The surface this nanobody covered on its target, a DUF3889 domain-containing protein from an unclassified Bacillus, lay where a helix ran alongside a β-strand. It mixed aromatic and aliphatic side chains with charged groups and exposed backbone. All structures and binding effects described here were inferred by computation, and none was observed in an experiment.

Target sequence: MARNVEYEQRPAPAYAKWGRIAMQETKRKYPNAQIVDYLHVGRKENPKTTTETFKLWLKQAGREFGVYVTIKFDTKTEKLLQLTIKETNR

Starting nanobody: QVQLQESGGGLVQPGGSLRLSCAASGFTLRNYRSRWYRQAPGEEREFVAFIPSDGPFTNYADSVKGRFTISRDNGKNTLYLQMNSLKPEDTAVYFCVATDSSSRSSWGQGTQVTVSS

This is the structural model for those sequences.
Amino acid sequence: MARNVEYEQRPAPAYAKWGRIAMQETKRKYPNAQIVDYLHVGRKENPKTTTETFKLWLKQAGREFGVYVTIKFDTKTEKLLQLTIKETNR
Amino acid sequence: QVQLQESGGGLVQPGGSLRLSCAASGFTLRNYRSRWYRQAPGEEREFVAFIPSDGPFTNYADSVKGRFTISRDNGKNTLYLQMNSLKPEDTAVYFCVATDSSSRSSWGQGTQVTVSS
Repeated sequence: MARNVEYEQRPAPAYAKWGRIAMQETKRKYPNAQIVDYLHVGRKENPKTTTETFKLWLKQAGREFGVYVTIKFDTKTEKLLQLTIKETNR
Repeated sequence: QVQLQESGGGLVQPGGSLRLSCAASGFTLRNYRSRWYRQAPGEEREFVAFIPSDGPFTNYADSVKGRFTISRDNGKNTLYLQMNSLKPEDTAVYFCVATDSSSRSSWGQGTQVTVSS
């Protein structure tokens, strides 16, 4: 069975680093919540700064809600400049 | 027609292993966010694991972390759940779920896993 070879050979998408950070920071802010879904919403790249936006879905004590995680970083150095987490009802 | 069909469930001893499969037809699973859920009798459906459409990272419910592995074989259009170190608490019907870019979800019909000595 060659199942895992295709997954392991594929390079990670450019946003993968930031998606991991979005997951980590969301878990830190909501330590009792379970992250049950993840979507890369989009990337906006400018010469000096780049923004990655993710949507995460959380479940906590029967409550289900979403958050948008927006990560702004220096385009060339990838230094984190700003990270925000904004709740949504869904 | 978008369809998901789970297979690979069965009866297994505590400590044993099973591998669940979820074959997708009518769409290409590569472009979908995929999850496994489970449901024991009289309980609500419980999140088990997810794998994103195109990223390498996965996430798991705390109760299965370290024991279960979600994966996807895009060549076979199939989602998998490798379940190791099974416990009686893992007894449930397991469902695969695929969600498109508009956040519409399709569910399989489920496969029974029973962990019993």

Residues are numbered sequentially along each chain, without an antibody numbering scheme. At the start, the binder's CDR1 faced the target strand around Asp37, while CDR2 reached from Tyr38 to the helical residues Gly19, Arg20 and Met23.

The first mutant changed phenylalanine 50 to valine and asparagine 59 to tyrosine, both in CDR2. Phe50 had packed against the target's Met23 and Tyr38; Asn59 had touched Met23 and hydrogen-bonded to the backbone of Ile35. The mutant was predicted to bind more weakly than the starting design. No reliable complex emerged, and either the lost aromatic surface or the lost hydrogen bond could have been responsible.

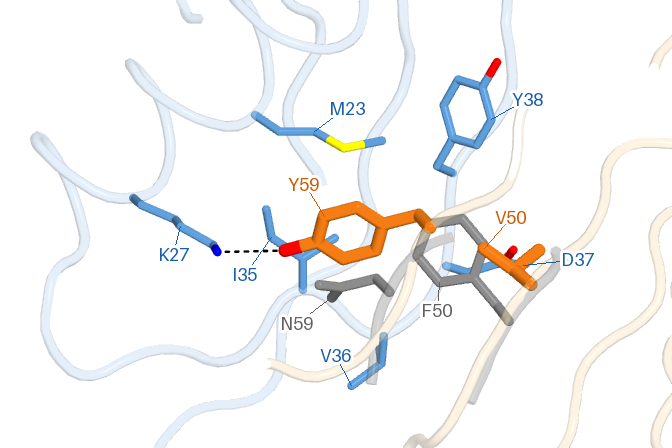
Phenylalanine 50 to valine and asparagine 59 to tyrosine near the target's Met23, Ile35 and Tyr38, with old side chains gray, new ones orange and target residues blue. Throughout, dashed lines are the polar contacts of just the one model drawn; the text counts only contacts that most of the models share.

Next came arginine 33 to histidine, in CDR1. The arginine had lain against the target's Asp37, Leu39 and Trp57, forming a salt bridge with Asp37 and a hydrogen bond to the Tyr38 backbone. In the model, histidine made the binder far less potent, and its placement became uncertain. A short, mostly neutral ring probably could not replace a long cation.

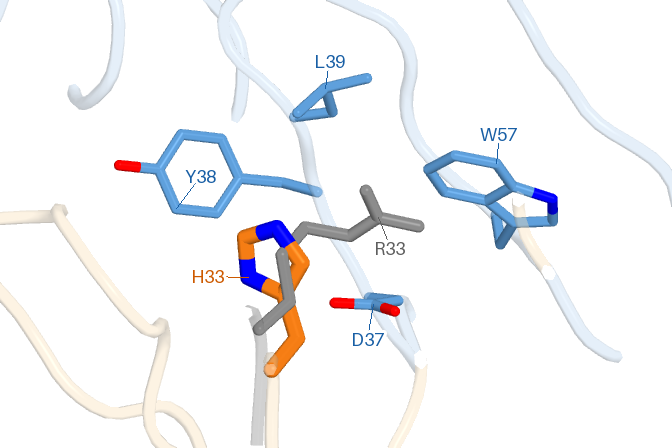
Arginine 33 to histidine, with the target's Asp37, Leu39 and Trp57.

The same arginine 33, the partner of the target's Asp37, was then changed to methionine. This was expected to lower affinity sharply, and again no dependable binding mode was found. Methionine offers a flexible chain for packing but no charge, suggesting that packing alone was insufficient here.

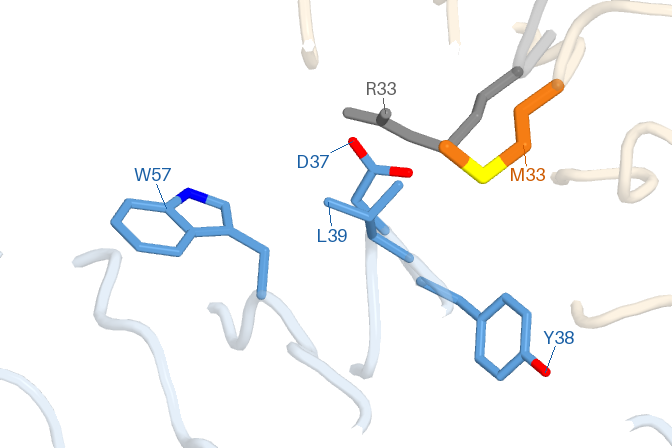
Arginine 33 to methionine beside target residues Asp37, Tyr38 and Trp57.

Another mutant combined proline 52 to tryptophan with aspartate 54 to methionine. In CDR2, the proline had rested on the target's Tyr38 and the aspartate had hydrogen-bonded to Tyr15. Predicted binding was weaker than for the starting design, with no convincing pose. Crowding by the indole or loss of the carboxylate might explain this.

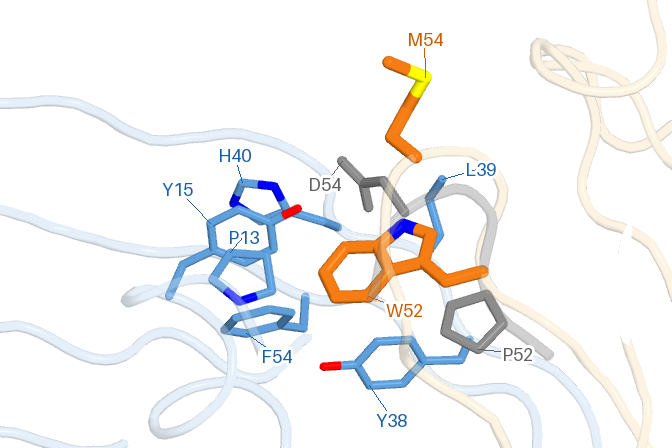
Proline 52 to tryptophan and aspartate 54 to methionine near the target's Tyr15 and Tyr38.

Phenylalanine 50 to tryptophan enlarged the binder ring that touched the target's Met23 and Tyr38. It made the binder far more potent in the prediction, and this became the best design so far. Trp50 kept those contacts, extended along Ile35, Val36 and Asp37, and hydrogen-bonded to the Ile35 backbone. An indole pairs a broad face with an NH donor, which apparently suited a hydrophobic patch bordered by exposed backbone.

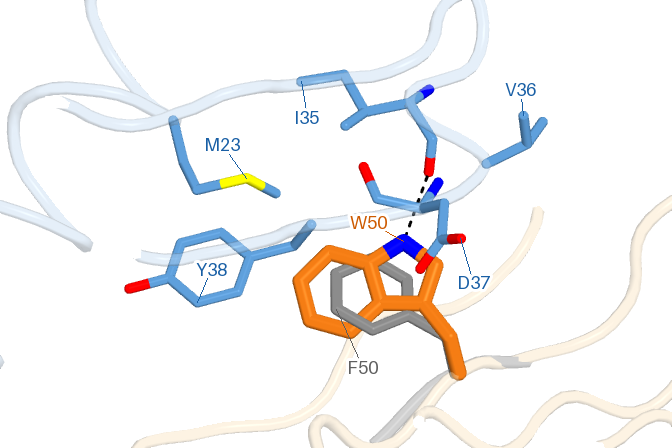
Phenylalanine 50 to tryptophan, with the target's Met23 and Ile35 through Tyr38.

On that background, proline 52 to valine altered the binder's contact with the target's Tyr38. Affinity was expected to fall, so proline stayed. Valine still packed on Tyr38, but the binder's Trp50 no longer packed on Ile35, nor its Pro56 on Ala16. The proline ring may have helped by holding CDR2 in shape.

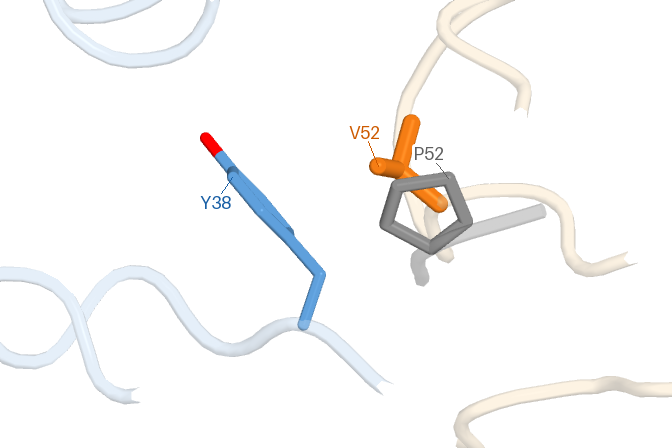
Proline 52 to valine beside the target's Tyr38.

The next mutations were phenylalanine 57 to methionine in CDR2 and serine 103 to asparagine in CDR3. Phe57 had covered the target's Gly19, Arg20 and Tyr38, whereas Ser103 only grazed Trp57. The mutant was modelled as binding more tightly than the best design so far, and both mutations were kept. Met57 retained the old contacts and added Met23, and Asn103 packed on the target's Trp57, although the binder's Pro56 lost its packing on Ala16. A flexible chain following the helix, a longer reach from CDR3, or both could account for the gain.

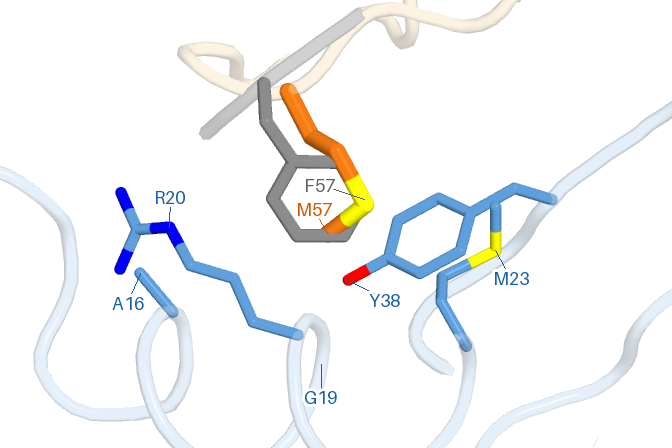
Phenylalanine 57 to methionine among target residues Gly19, Arg20, Met23 and Tyr38.

Proline 52 to valine was then paired with serine 101 to arginine. The proline lay on the target's Tyr38, and the CDR3 serine had no persistent partner. The mutant appeared in the model about as potent as the best design so far and was not retained. Val52 maintained the Tyr38 contact, while Arg101 brushed Leu39, His40 and Val41. The arginine may have offset a cost of valine, though the background had also changed since valine was tried alone.

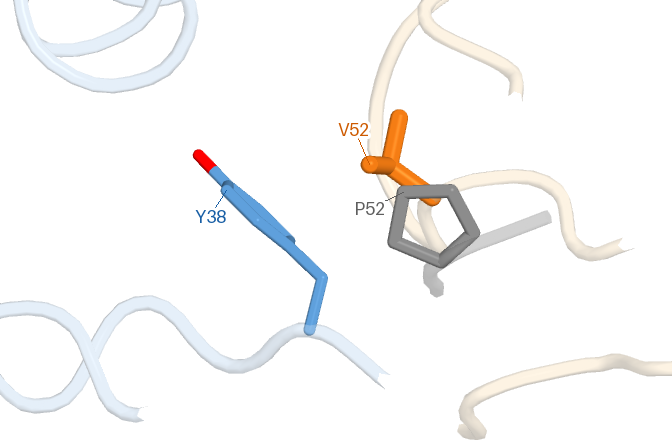
Proline 52 to valine, shown with the target's Tyr38.

Aspartate 54 to tyrosine came with proline 56 to asparagine. Asp54 had packed against and hydrogen-bonded to the target's Tyr15, and Pro56 had lightly touched Ala12 and Pro13. Together they were expected to lower affinity greatly. The binder shifted, leaving Tyr54 only skimming Arg10, Pro13 and Tyr15, and Asn56 skimming Arg20. A bulky ring in place of a small acid may have unseated the loop, but its effect could not be separated from that of asparagine.

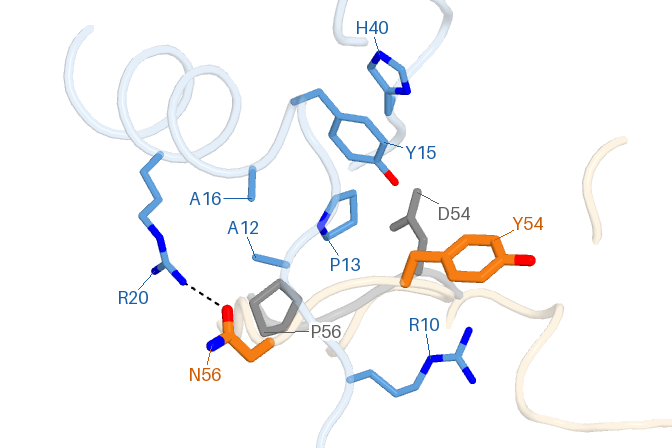
Aspartate 54 to tyrosine and proline 56 to asparagine near the target's Pro13, Tyr15 and Arg20.

Proline 52 to valine and proline 56 to serine removed both CDR2 prolines, the former lying on the target's Tyr38 and the latter near Ala12 and Pro13. Predicted binding about matched the best design so far, which stood. Val52 still met Tyr38, and Ser56 made glancing contact with Ala12, Pro13 and Arg20. The pose moved and the binder's Asp54 lost its hydrogen bond to Tyr15, so the contacts did not explain the even result.

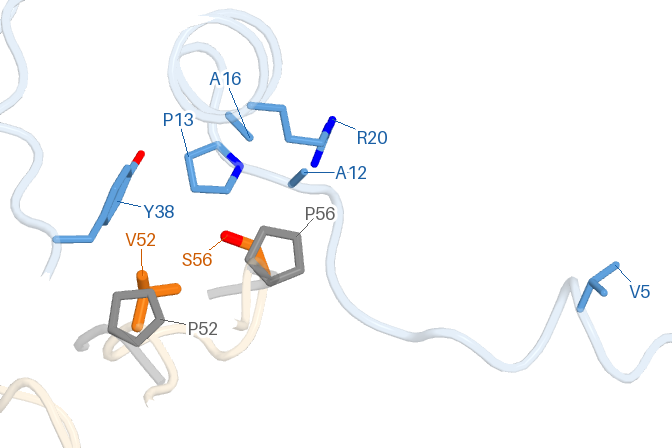
Proline 52 to valine and proline 56 to serine, with the target's Ala12, Pro13, Arg20 and Tyr38.

Proline 52 to arginine put a long, charged side chain at the contact with the target's Tyr38. By prediction, this left the binder far less potent. Arg52 still packed on Tyr38, but the binder moved and its Arg35 lost a hydrogen bond to the target's Val36 backbone. The site probably had little room for a large residue, in keeping with the earlier mutant carrying tryptophan there.

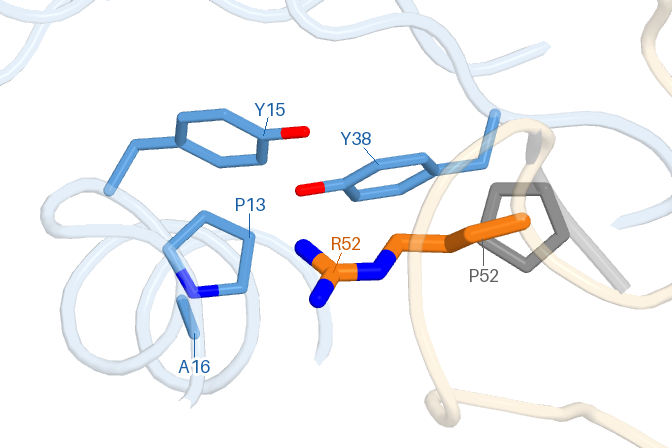
Proline 52 to arginine near target residues Tyr15 and Tyr38.

Proline 56 to serine was next combined with serine 101 to arginine. Pro56 had only grazed the target's Ala12 and Pro13, and Ser101 had lacked a steady contact. The pair was expected to raise affinity, and the mutant became the best design so far. Ser56 lightly touched Pro13, Ala16, Arg20 and Tyr38, and Arg101 brushed Leu39, His40 and Val41. Such marginal contacts gave no clear explanation. Each mutation had earlier broken even alongside valine 52, hinting that both helped, but neither was tested alone.

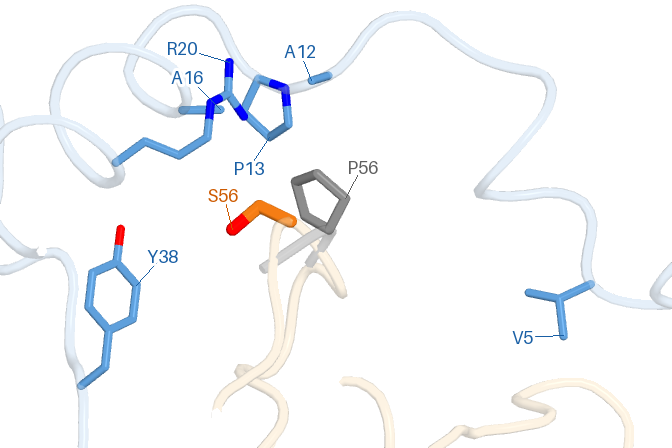
Proline 56 to serine near the target's Pro13, Ala16, Arg20 and Tyr38.

Arginine 33 to phenylalanine replaced the binder residue that formed a salt bridge with the target's Asp37 and packed on Leu39 and Trp57. The mutant was computed to bind far more weakly than the best design so far and had no trustworthy pose. An aromatic ring might suit the hydrophobic neighbours, but presumably offered nothing to the carboxylate.

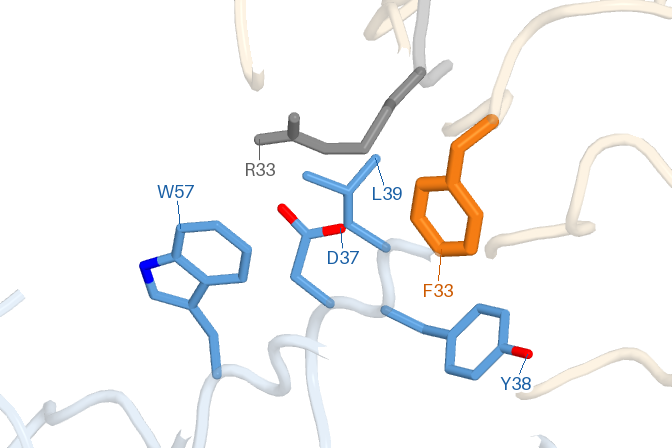
Arginine 33 to phenylalanine, with the target's Asp37, Leu39 and Trp57.

Arginine 33 to tyrosine was tried with tryptophan 50 to phenylalanine. Arg33 had paired with the target's Asp37, and Trp50 had spanned Met23 and Ile35 through Tyr38. The modelled binder was far less potent and could not be placed with confidence. Both mutations probably contributed, since other replacements of Arg33 had been costly and phenylalanine 50 had been inferior to tryptophan.

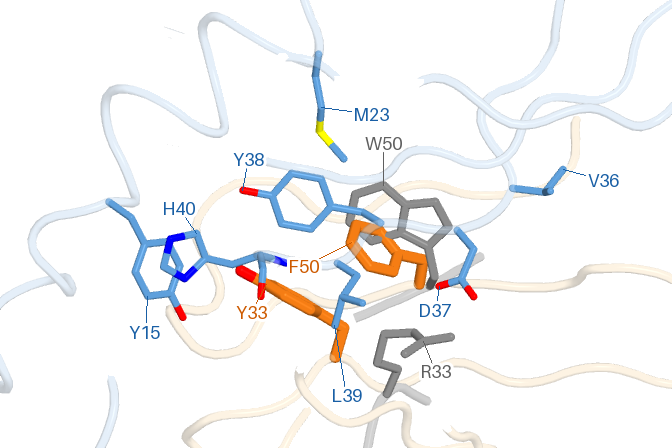
Arginine 33 to tyrosine and tryptophan 50 to phenylalanine near the target's Met23, Asp37 and Tyr38.

Aspartate 54 to methionine was joined by arginine 101 to lysine. Asp54 had packed on the target's Pro13 and Tyr15 and hydrogen-bonded to the latter, while Arg101 had skimmed Leu39 through Val41. A large drop in affinity was expected. Met54 packed only on Pro13 and Lys101 found no stable partner, although the binder's Met57 regained packing on Met23. Losing the acid beside Tyr15 was a plausible cause, but lysine may have shared responsibility.

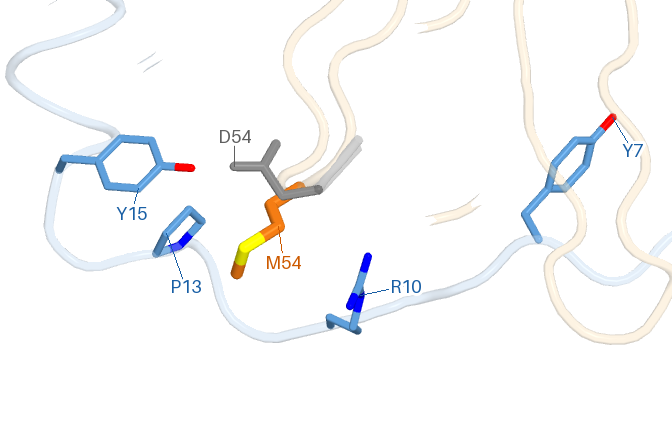
Aspartate 54 to methionine near the target's Pro13 and Tyr15.

Aspartate 54 to glutamate lengthened the binder's acid beside the target's Pro13 and Tyr15. Predicted binding was about the same as for the best design so far, so aspartate remained. Glu54 packed on both residues without the hydrogen bond, suggesting that the charge or the packing mattered more than that particular bond.

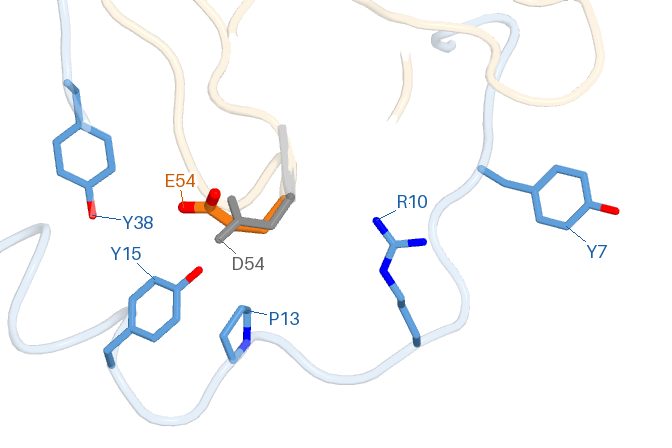
Aspartate 54 to glutamate beside target residues Pro13 and Tyr15.

The best design overall carried Trp50, Ser56, Met57, Arg101 and Asn103. It had a confidently modelled interface and was predicted to bind far more tightly than the starting nanobody.

Final sequence: QVQLQESGGGLVQPGGSLRLSCAASGFTLRNYRSRWYRQAPGEEREFVAWIPSDGSMTNYADSVKGRFTISRDNGKNTLYLQMNSLKPEDTAVYFCVATDRSNRSSWGQGTQVTVSS

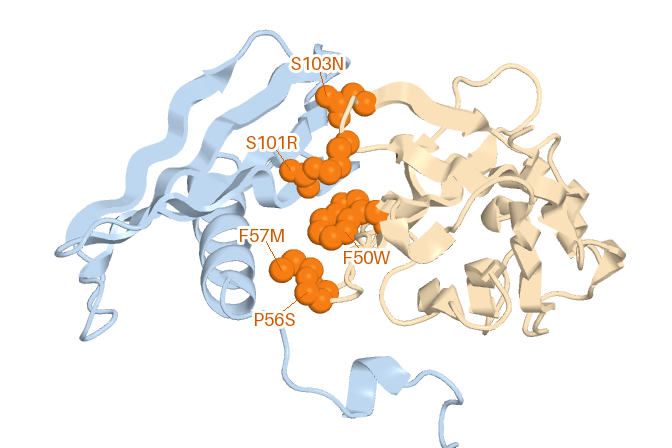
The final complex, with the target pale blue, the binder pale orange and side chains that differ from the start as orange spheres.

Against this target, the predictions favored a binder anchored on the strand around Asp37. That acid formed salt bridges with the binder's Arg33 and Arg35; the latter was never varied, but every replacement of Arg33 was very costly. Binder position 50 was best served by tryptophan, bridging the target's Met23 and Tyr38 and hydrogen-bonding to the Ile35 backbone, as the binder's Asn59 also did. Position 52 favored compact proline against Tyr38, and position 54 an acid, of either length, beside Tyr15. Around this core, the binder's Met57 with Asn103, and Ser56 with Arg101, were favored as pairs. The predictions argued against neutral or aromatic replacements at 33, smaller side chains at 50, bulky ones at 52 and, less certainly, uncharged ones at 54.